# Nanobody mutants against a halobacterial output domain-containing protein

The target is a halobacterial output domain-containing protein from the Rhizobium/Agrobacterium group.

Target sequence: MINPREQVISCFNERGSVVTIIKAMRKPDPDAVDEAPLTVIYYTVDGYLVELLPDGNFEIVLTREKLTRAK

Starting nanobody, numbered sequentially rather than by an antibody scheme: QVQLQQSGGGLVQAGGSLRLSCAASGRTDSIAETGWFRQAPGKEREFVGGINLLVDIITYADSVRGRFTISRDDAKATVYLQMNSLKPEDTAVYYCATVALVKEGGRYIYKVIWGQGTQVTVSS

In silico complex, binder last:
Amino acid sequence: MINPREQVISCFNERGSVVTIIKAMRKPDPDAVDEAPLTVIYYTVDGYLVELLPDGNFEIVLTREKLTRAK
Amino acid sequence: QVQLQQSGGGLVQAGGSLRLSCAASGRTDSIAETGWFRQAPGKEREFVGGINLLVDIITYADSVRGRFTISRDDAKATVYLQMNSLKPEDTAVYYCATVALVKEGGRYIYKVIWGQGTQVTVSS
Repeated sequence: MINPREQVISCFNERGSVVTIIKAMRKPDPDAVDEAPLTVIYYTVDGYLVELLPDGNFEIVLTREKLTRAK
Repeated sequence: QVQLQQSGGGLVQAGGSLRLSCAASGRTDSIAETGWFRQAPGKEREFVGGINLLVDIITYADSVRGRFTISRDDAKATVYLQMNSLKPEDTAVYYCATVALVKEGGRYIYKVIWGQGTQVTVSS
């Protein structure tokens, strides 16, 4: 059973291999009050931070490798 | 903002060890991820390894797995790359890069900050 605050997204890397992304809701600032809105972060199951692009695909922030959403 | 200072490079014989440091200053509480990259002459920059500080996951490139170790000292806002069993093919300029999560215009964005680079030379 997946965590209700986390979603799993399947992508392909530039070599065609499957890369699994976790979408999670997190406090962005440790000093934020408990009632502050959570923000969406994305990271691969291997831990790479990714950024959602305007076209609905993703990019690994550190490497700039493109990840194409499956479906 | 965040500034990075790298140190620890140099010349070492094959089989030797070096430790690289990536010391952050400024808004270090905004750092979400730190990565290590290297670039040999005539080659493209390649990922070596990284640490995602939000979820506490460390990842290595296959070429260095088992030989390189990433660690951190939160009190000094410093990430280390311990390089063991060095080979001549590890010769490169090594860069650290940080991903800072910054609030701009009422939303959070990622900014990548690069260190200045440090030369590692491994003689055979």

All structures and binding outcomes here are computed, and none is measured.

## G35I/L54S

The binder bearing G35I/L54S is predicted to stick to the target worse than the starting design, which remains the incumbent. In CDR1, I35 gains contact with target Y48. In CDR2, however, L54 rests on target I41 and hydrogen-bonds through its backbone to target R26, whereas serine only grazes them. That loss may outweigh the gain.

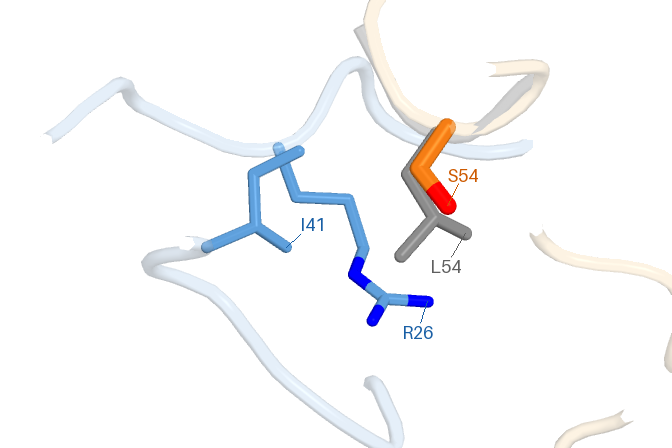
L54S near target R26 and I41, with the old binder overlaid on the new pose, the old side chain gray, the new orange and target residues blue. These views use one predicted model apiece and draw its polar contacts as dashes; the text counts only contacts that most of the models share.

## A32D/L101N

The binder receives A32D/L101N, and predicted binding improves. A32 in CDR1 merely brushes target L49, but aspartate forms a salt bridge with target R26, a plausible source of the gain. N101 in CDR3 makes only faint contacts, while binder Y108 picks up target E35 and A36. Both mutations carry forward.

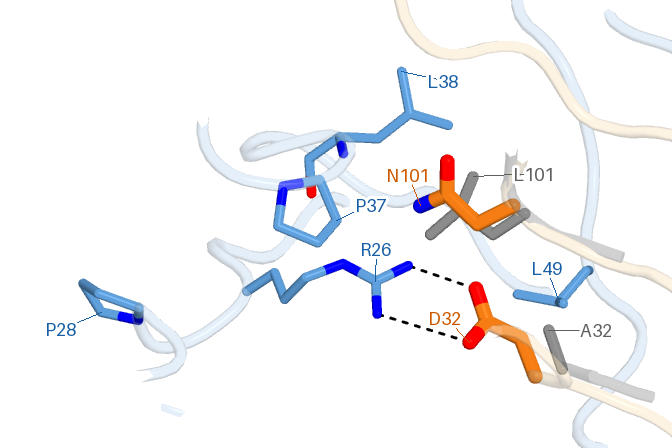
A32D and L101N with target R26, P37, L38 and L49.

## E33W/Y110I

Under E33W/Y110I, modelled binding is far worse. The incumbent's E33 lies against target Y48, L49 and L62, and its Y110 covers target L38, L49 and V61. The mutant cannot be placed reliably, so there are no new contacts to explain the drop.

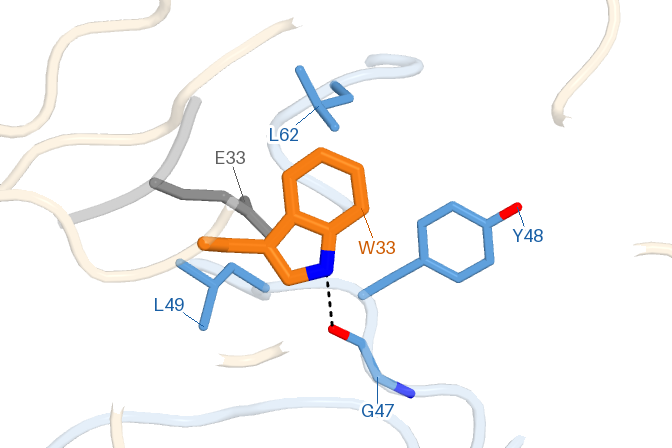
E33W with target Y48, L49 and L62.

## E33M

All told, the E33M mutant is predicted to bind about as well as the incumbent. Methionine keeps the packing against target Y48, L49 and L62 but gives up glutamate's hydrogen bond to the L49 backbone. That bond seems dispensable when a flexible nonpolar chain fills the site. The incumbent stays.

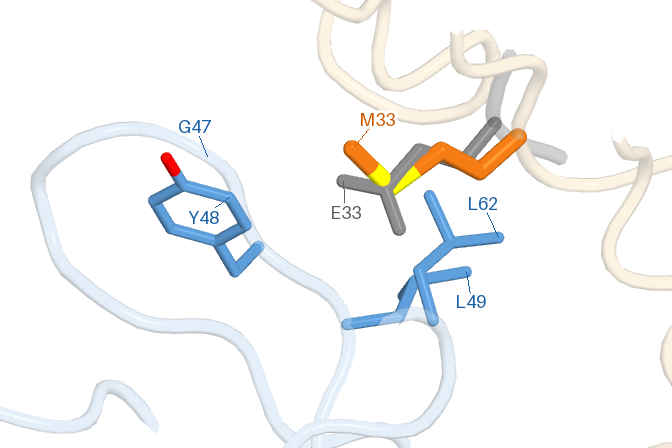
E33M with target G47, Y48, L49 and L62.

## D32H/I57T

In the predictions, D32H/I57T appears to compromise binding severely. Histidine loses the salt bridge to target R26. In CDR2, I57 spans target D46 and G47, while the smaller threonine reaches only G47. Either loss could contribute.

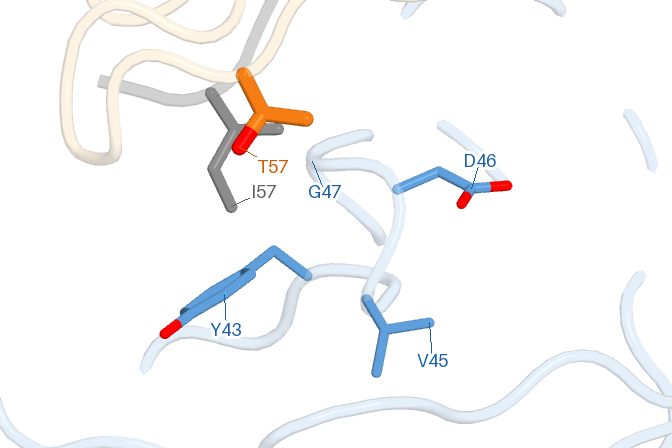
I57T beside target V45, D46 and G47.

## I57W/T59K

When I57W/T59K is introduced, the modelled complex is weaker. W57 adds contact with target V45 and a hydrogen bond to the D46 backbone, while K59 bonds to the backbone of target G47 instead of D46. Elsewhere, binder E33 leaves target Y48 and binder Y108 loses its bond to target E35. The larger side chains may shift how the binder sits.

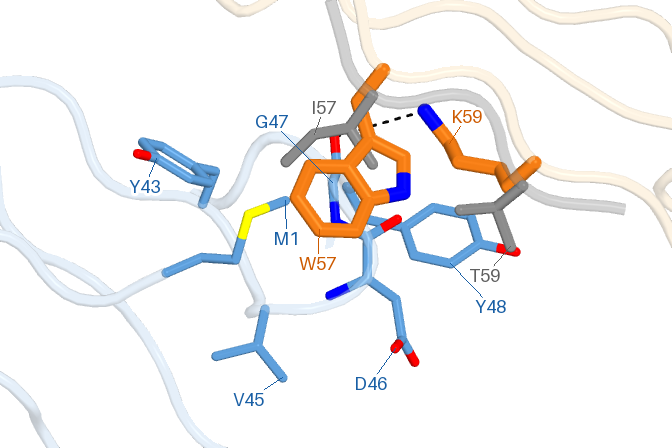
I57W and T59K with target V45, D46, G47 and Y48.

## Y108G

The binder bearing Y108G is expected to stick better than the incumbent. The CDR3 tyrosine lies along the target loop from E35 to L38, which glycine hardly reaches. In exchange, binder N101 hydrogen-bonds to the backbone of target L38, and binder K103 meets target P37. Removing the ring probably lets CDR3 settle differently against this loop. The incumbent becomes A32D/L101N/Y108G.

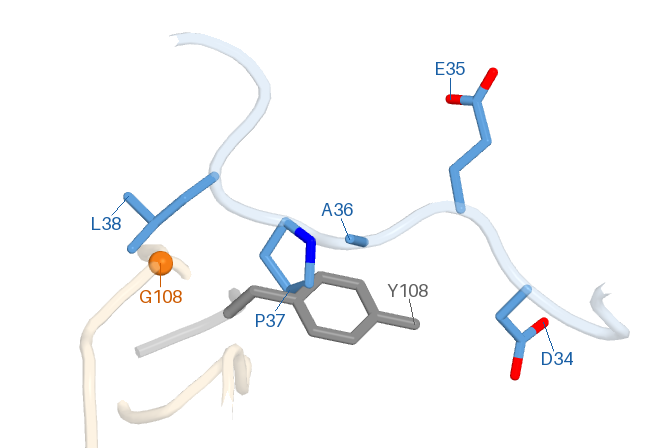
Y108G beside the target loop from D34 to L38.

## D32M/V55F

The binder is changed by D32M/V55F, and predicted binding declines steeply. M32 trades the salt bridge with target R26 for nonpolar contact with target L49. F55 sits against target Y43 as valine does, so the missing charge is the likelier cause, though the mutations are not separated.

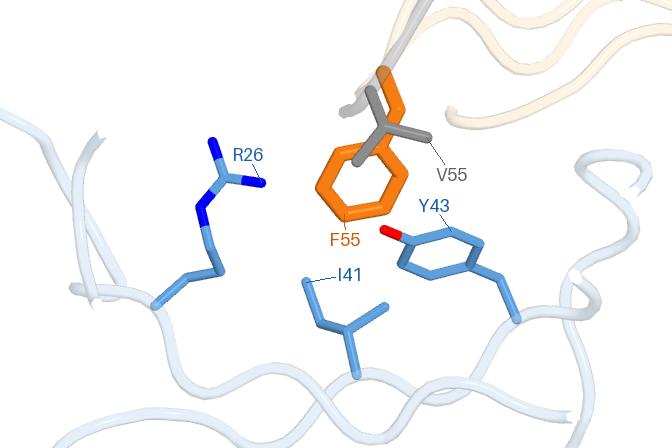
V55F with target R26, I41 and Y43.

## V55I/T59S

Under V55I/T59S, computed binding is essentially unaffected. I55 still meets target Y43. S59 retains a hydroxyl and, like threonine, bonds to the backbone of target D46 and touches target Y48. These conservative mutations are not carried forward.

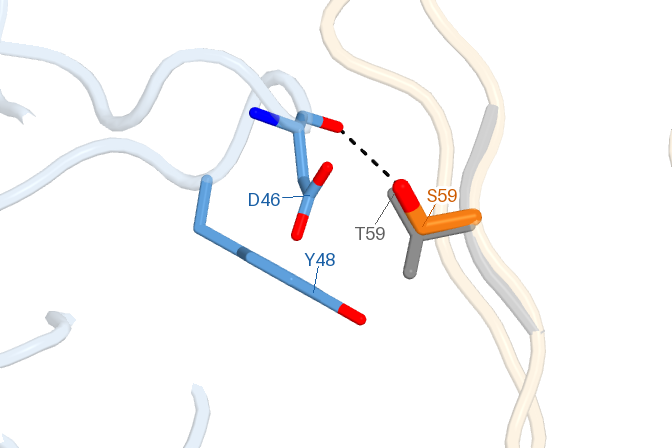
T59S with target D46 and Y48.

## N52D/L54I

Overall, the N52D/L54I mutant is predicted to bind far more weakly. The incumbent's N52 hydrogen-bonds to the backbone of target G47, and its L54 leans on target I41. Aspartate cannot donate a hydrogen bond as asparagine can, but the mutant has no dependable placement, so this explanation is conjecture.

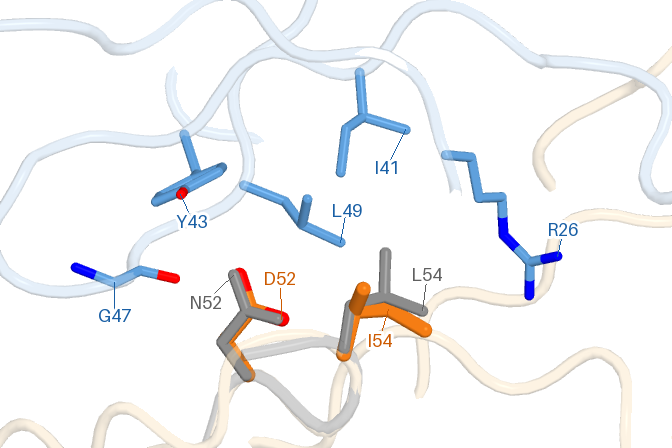
N52D and L54I overlaid on the earlier design's pose, near target I41, Y43 and G47.

## D32A

By the calculations, D32A appears to compromise binding badly. Restoring alanine removes the salt bridge to target R26 and leaves only a glancing contact with target L49. Binder N101 and K103 also let go of target L38 and P37. This single mutation isolates the value of D32 and suggests that its charge pair helps hold CDR3 against the target too.

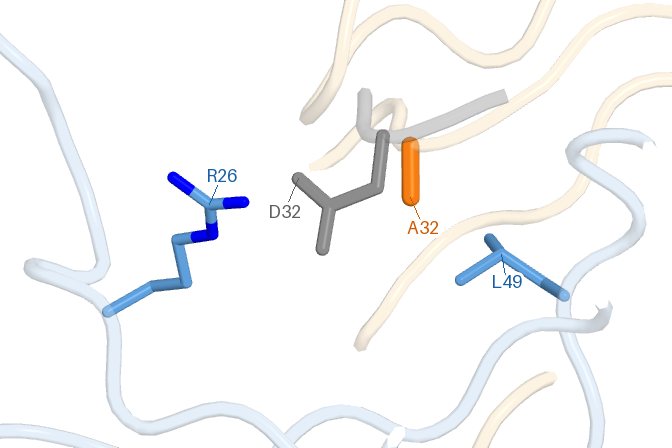
D32A with target R26 and L49.

## I57S/Y110N

When I57S/Y110N is introduced, the predicted complex is much weaker. Y110 spreads over target L38, L49, E51 and V61, whereas asparagine offers only a hydrogen bond to E51. S57 largely withdraws from target D46 and G47, and binder N101 and K103 lose target L38 and P37. Small polar groups seem poor substitutes for this packing.

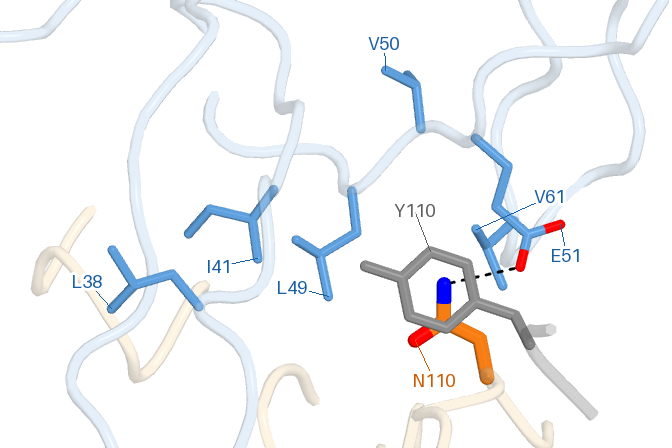
Y110N with target L38, L49, E51 and V61.

## D29S/E33M

The binder bearing D29S/E33M is predicted to hold the target better than the incumbent. M33 loses the hydrogen bond to target L49 but adds target Y48 to its packing, and binder L54 gains target R26. Binder position 29 only skims the target before and after, though serine removes a negative charge near an acidic target loop. E33M alone is neutral in an earlier background, so the gain may come from D29S or from the combination. Both mutations carry forward.

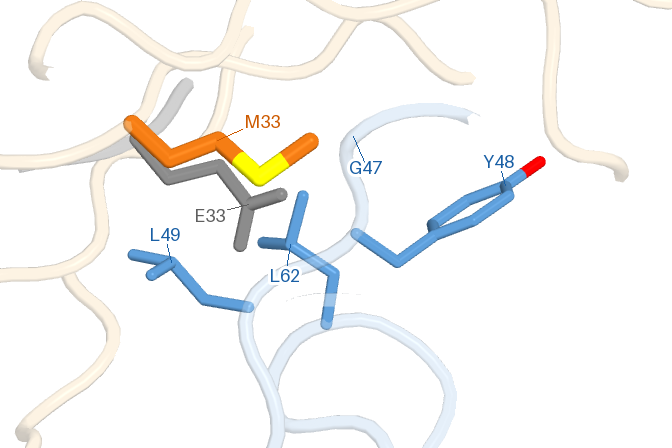
E33M among target Y48, L49 and L62.

## S29I/Y110W

The binder takes on S29I/Y110W, and the predicted outcome is a decline. I29 reaches target P37, and W110 exchanges target E51 for I41. Despite new hydrogen bonds elsewhere, binder R27 loses a salt bridge with target D34, and binder T59 and N101 lose target Y48 and A36. The added bulk may displace more useful contacts.

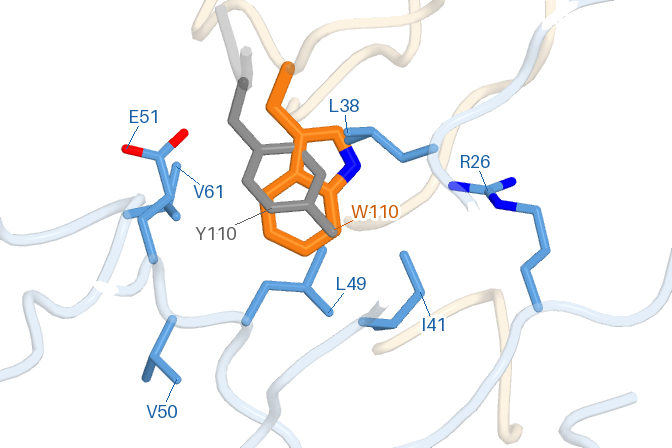
Y110W with target L38, I41, L49, E51 and V61.

## M33I/T59N

Under M33I/T59N, computed binding is far worse. The shorter, branched I33 keeps target L49 and L62 but misses Y48. N59 stays on target Y48 and adds a bond to the D46 backbone, while binder L54 and V55 lose target R26 and I2. Reduced packing may explain the drop.

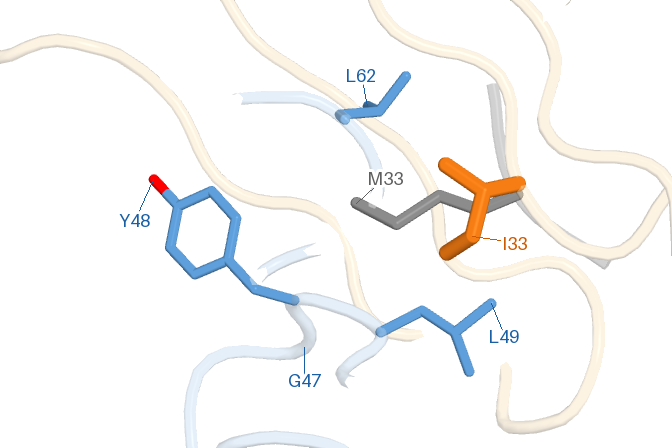
M33I with target Y48, L49 and L62.

## I57T/G108F

All told, the I57T/G108F mutant is expected to bind much more weakly. T57 again loses target D46. F108 lies against target A36 and L38, but binder N101 loses its hydrogen bond to target L38 and binder K103 leaves target P37. A ring here seems to undo what glycine allows, although either mutation could be responsible.

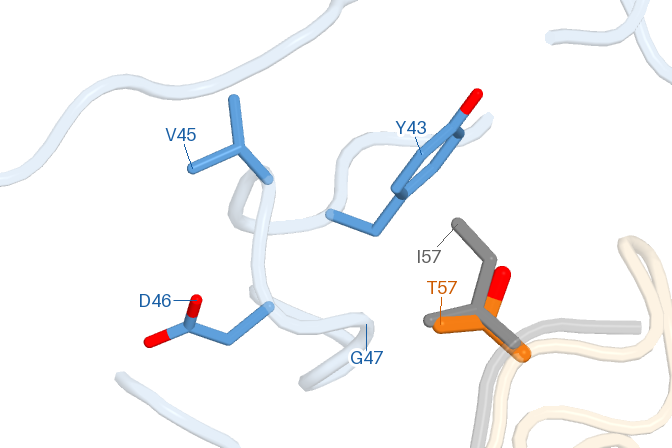
I57T with target Y43, V45, D46 and G47.

## Final design and what the predictions favor

The best design is D29S/A32D/E33M/L101N/Y108G. It has a confidently modelled interface and is predicted to bind far better than the start.

Final sequence: QVQLQQSGGGLVQAGGSLRLSCAASGRTSSIDMTGWFRQAPGKEREFVGGINLLVDIITYADSVRGRFTISRDDAKATVYLQMNSLKPEDTAVYYCATVANVKEGGRGIYKVIWGQGTQVTVSS

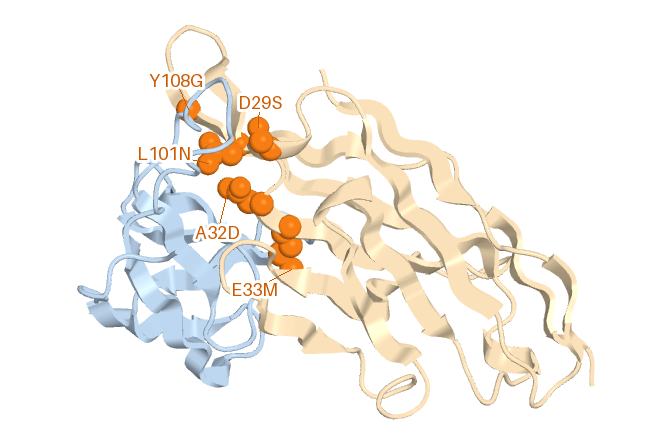
The final complex, with the target pale blue, the binder pale orange and side chains that differ from the start as orange spheres.

Most clearly, the predictions favor aspartate at binder position 32, paired with target R26. They also favor covering the target's Y48, L49, V61 and L62 patch with a long, unbranched side chain at 33 and tyrosine at 110, supported by binder F37, F47, V99 and V112. Glycine at 108 appears to let binder N101 and K103 engage the target's A36 to L38 loop. A small, neutral residue may suit position 29, near the salt bridge from binder R27 to target D34.

In CDR2, the favored arrangement keeps N52 bonded to the backbone of target G47, with aliphatic side chains at 54, 55 and 57 against target I41, Y43 and D46/G47. Conservative changes at 55 and 59 are tolerated.

The predictions argue against losing the charge at 32. With less certainty, because the mutations come in pairs, they also disfavor branching or great bulk at 33, rings at 108, small polar residues at 54 or 57, and replacing Y110.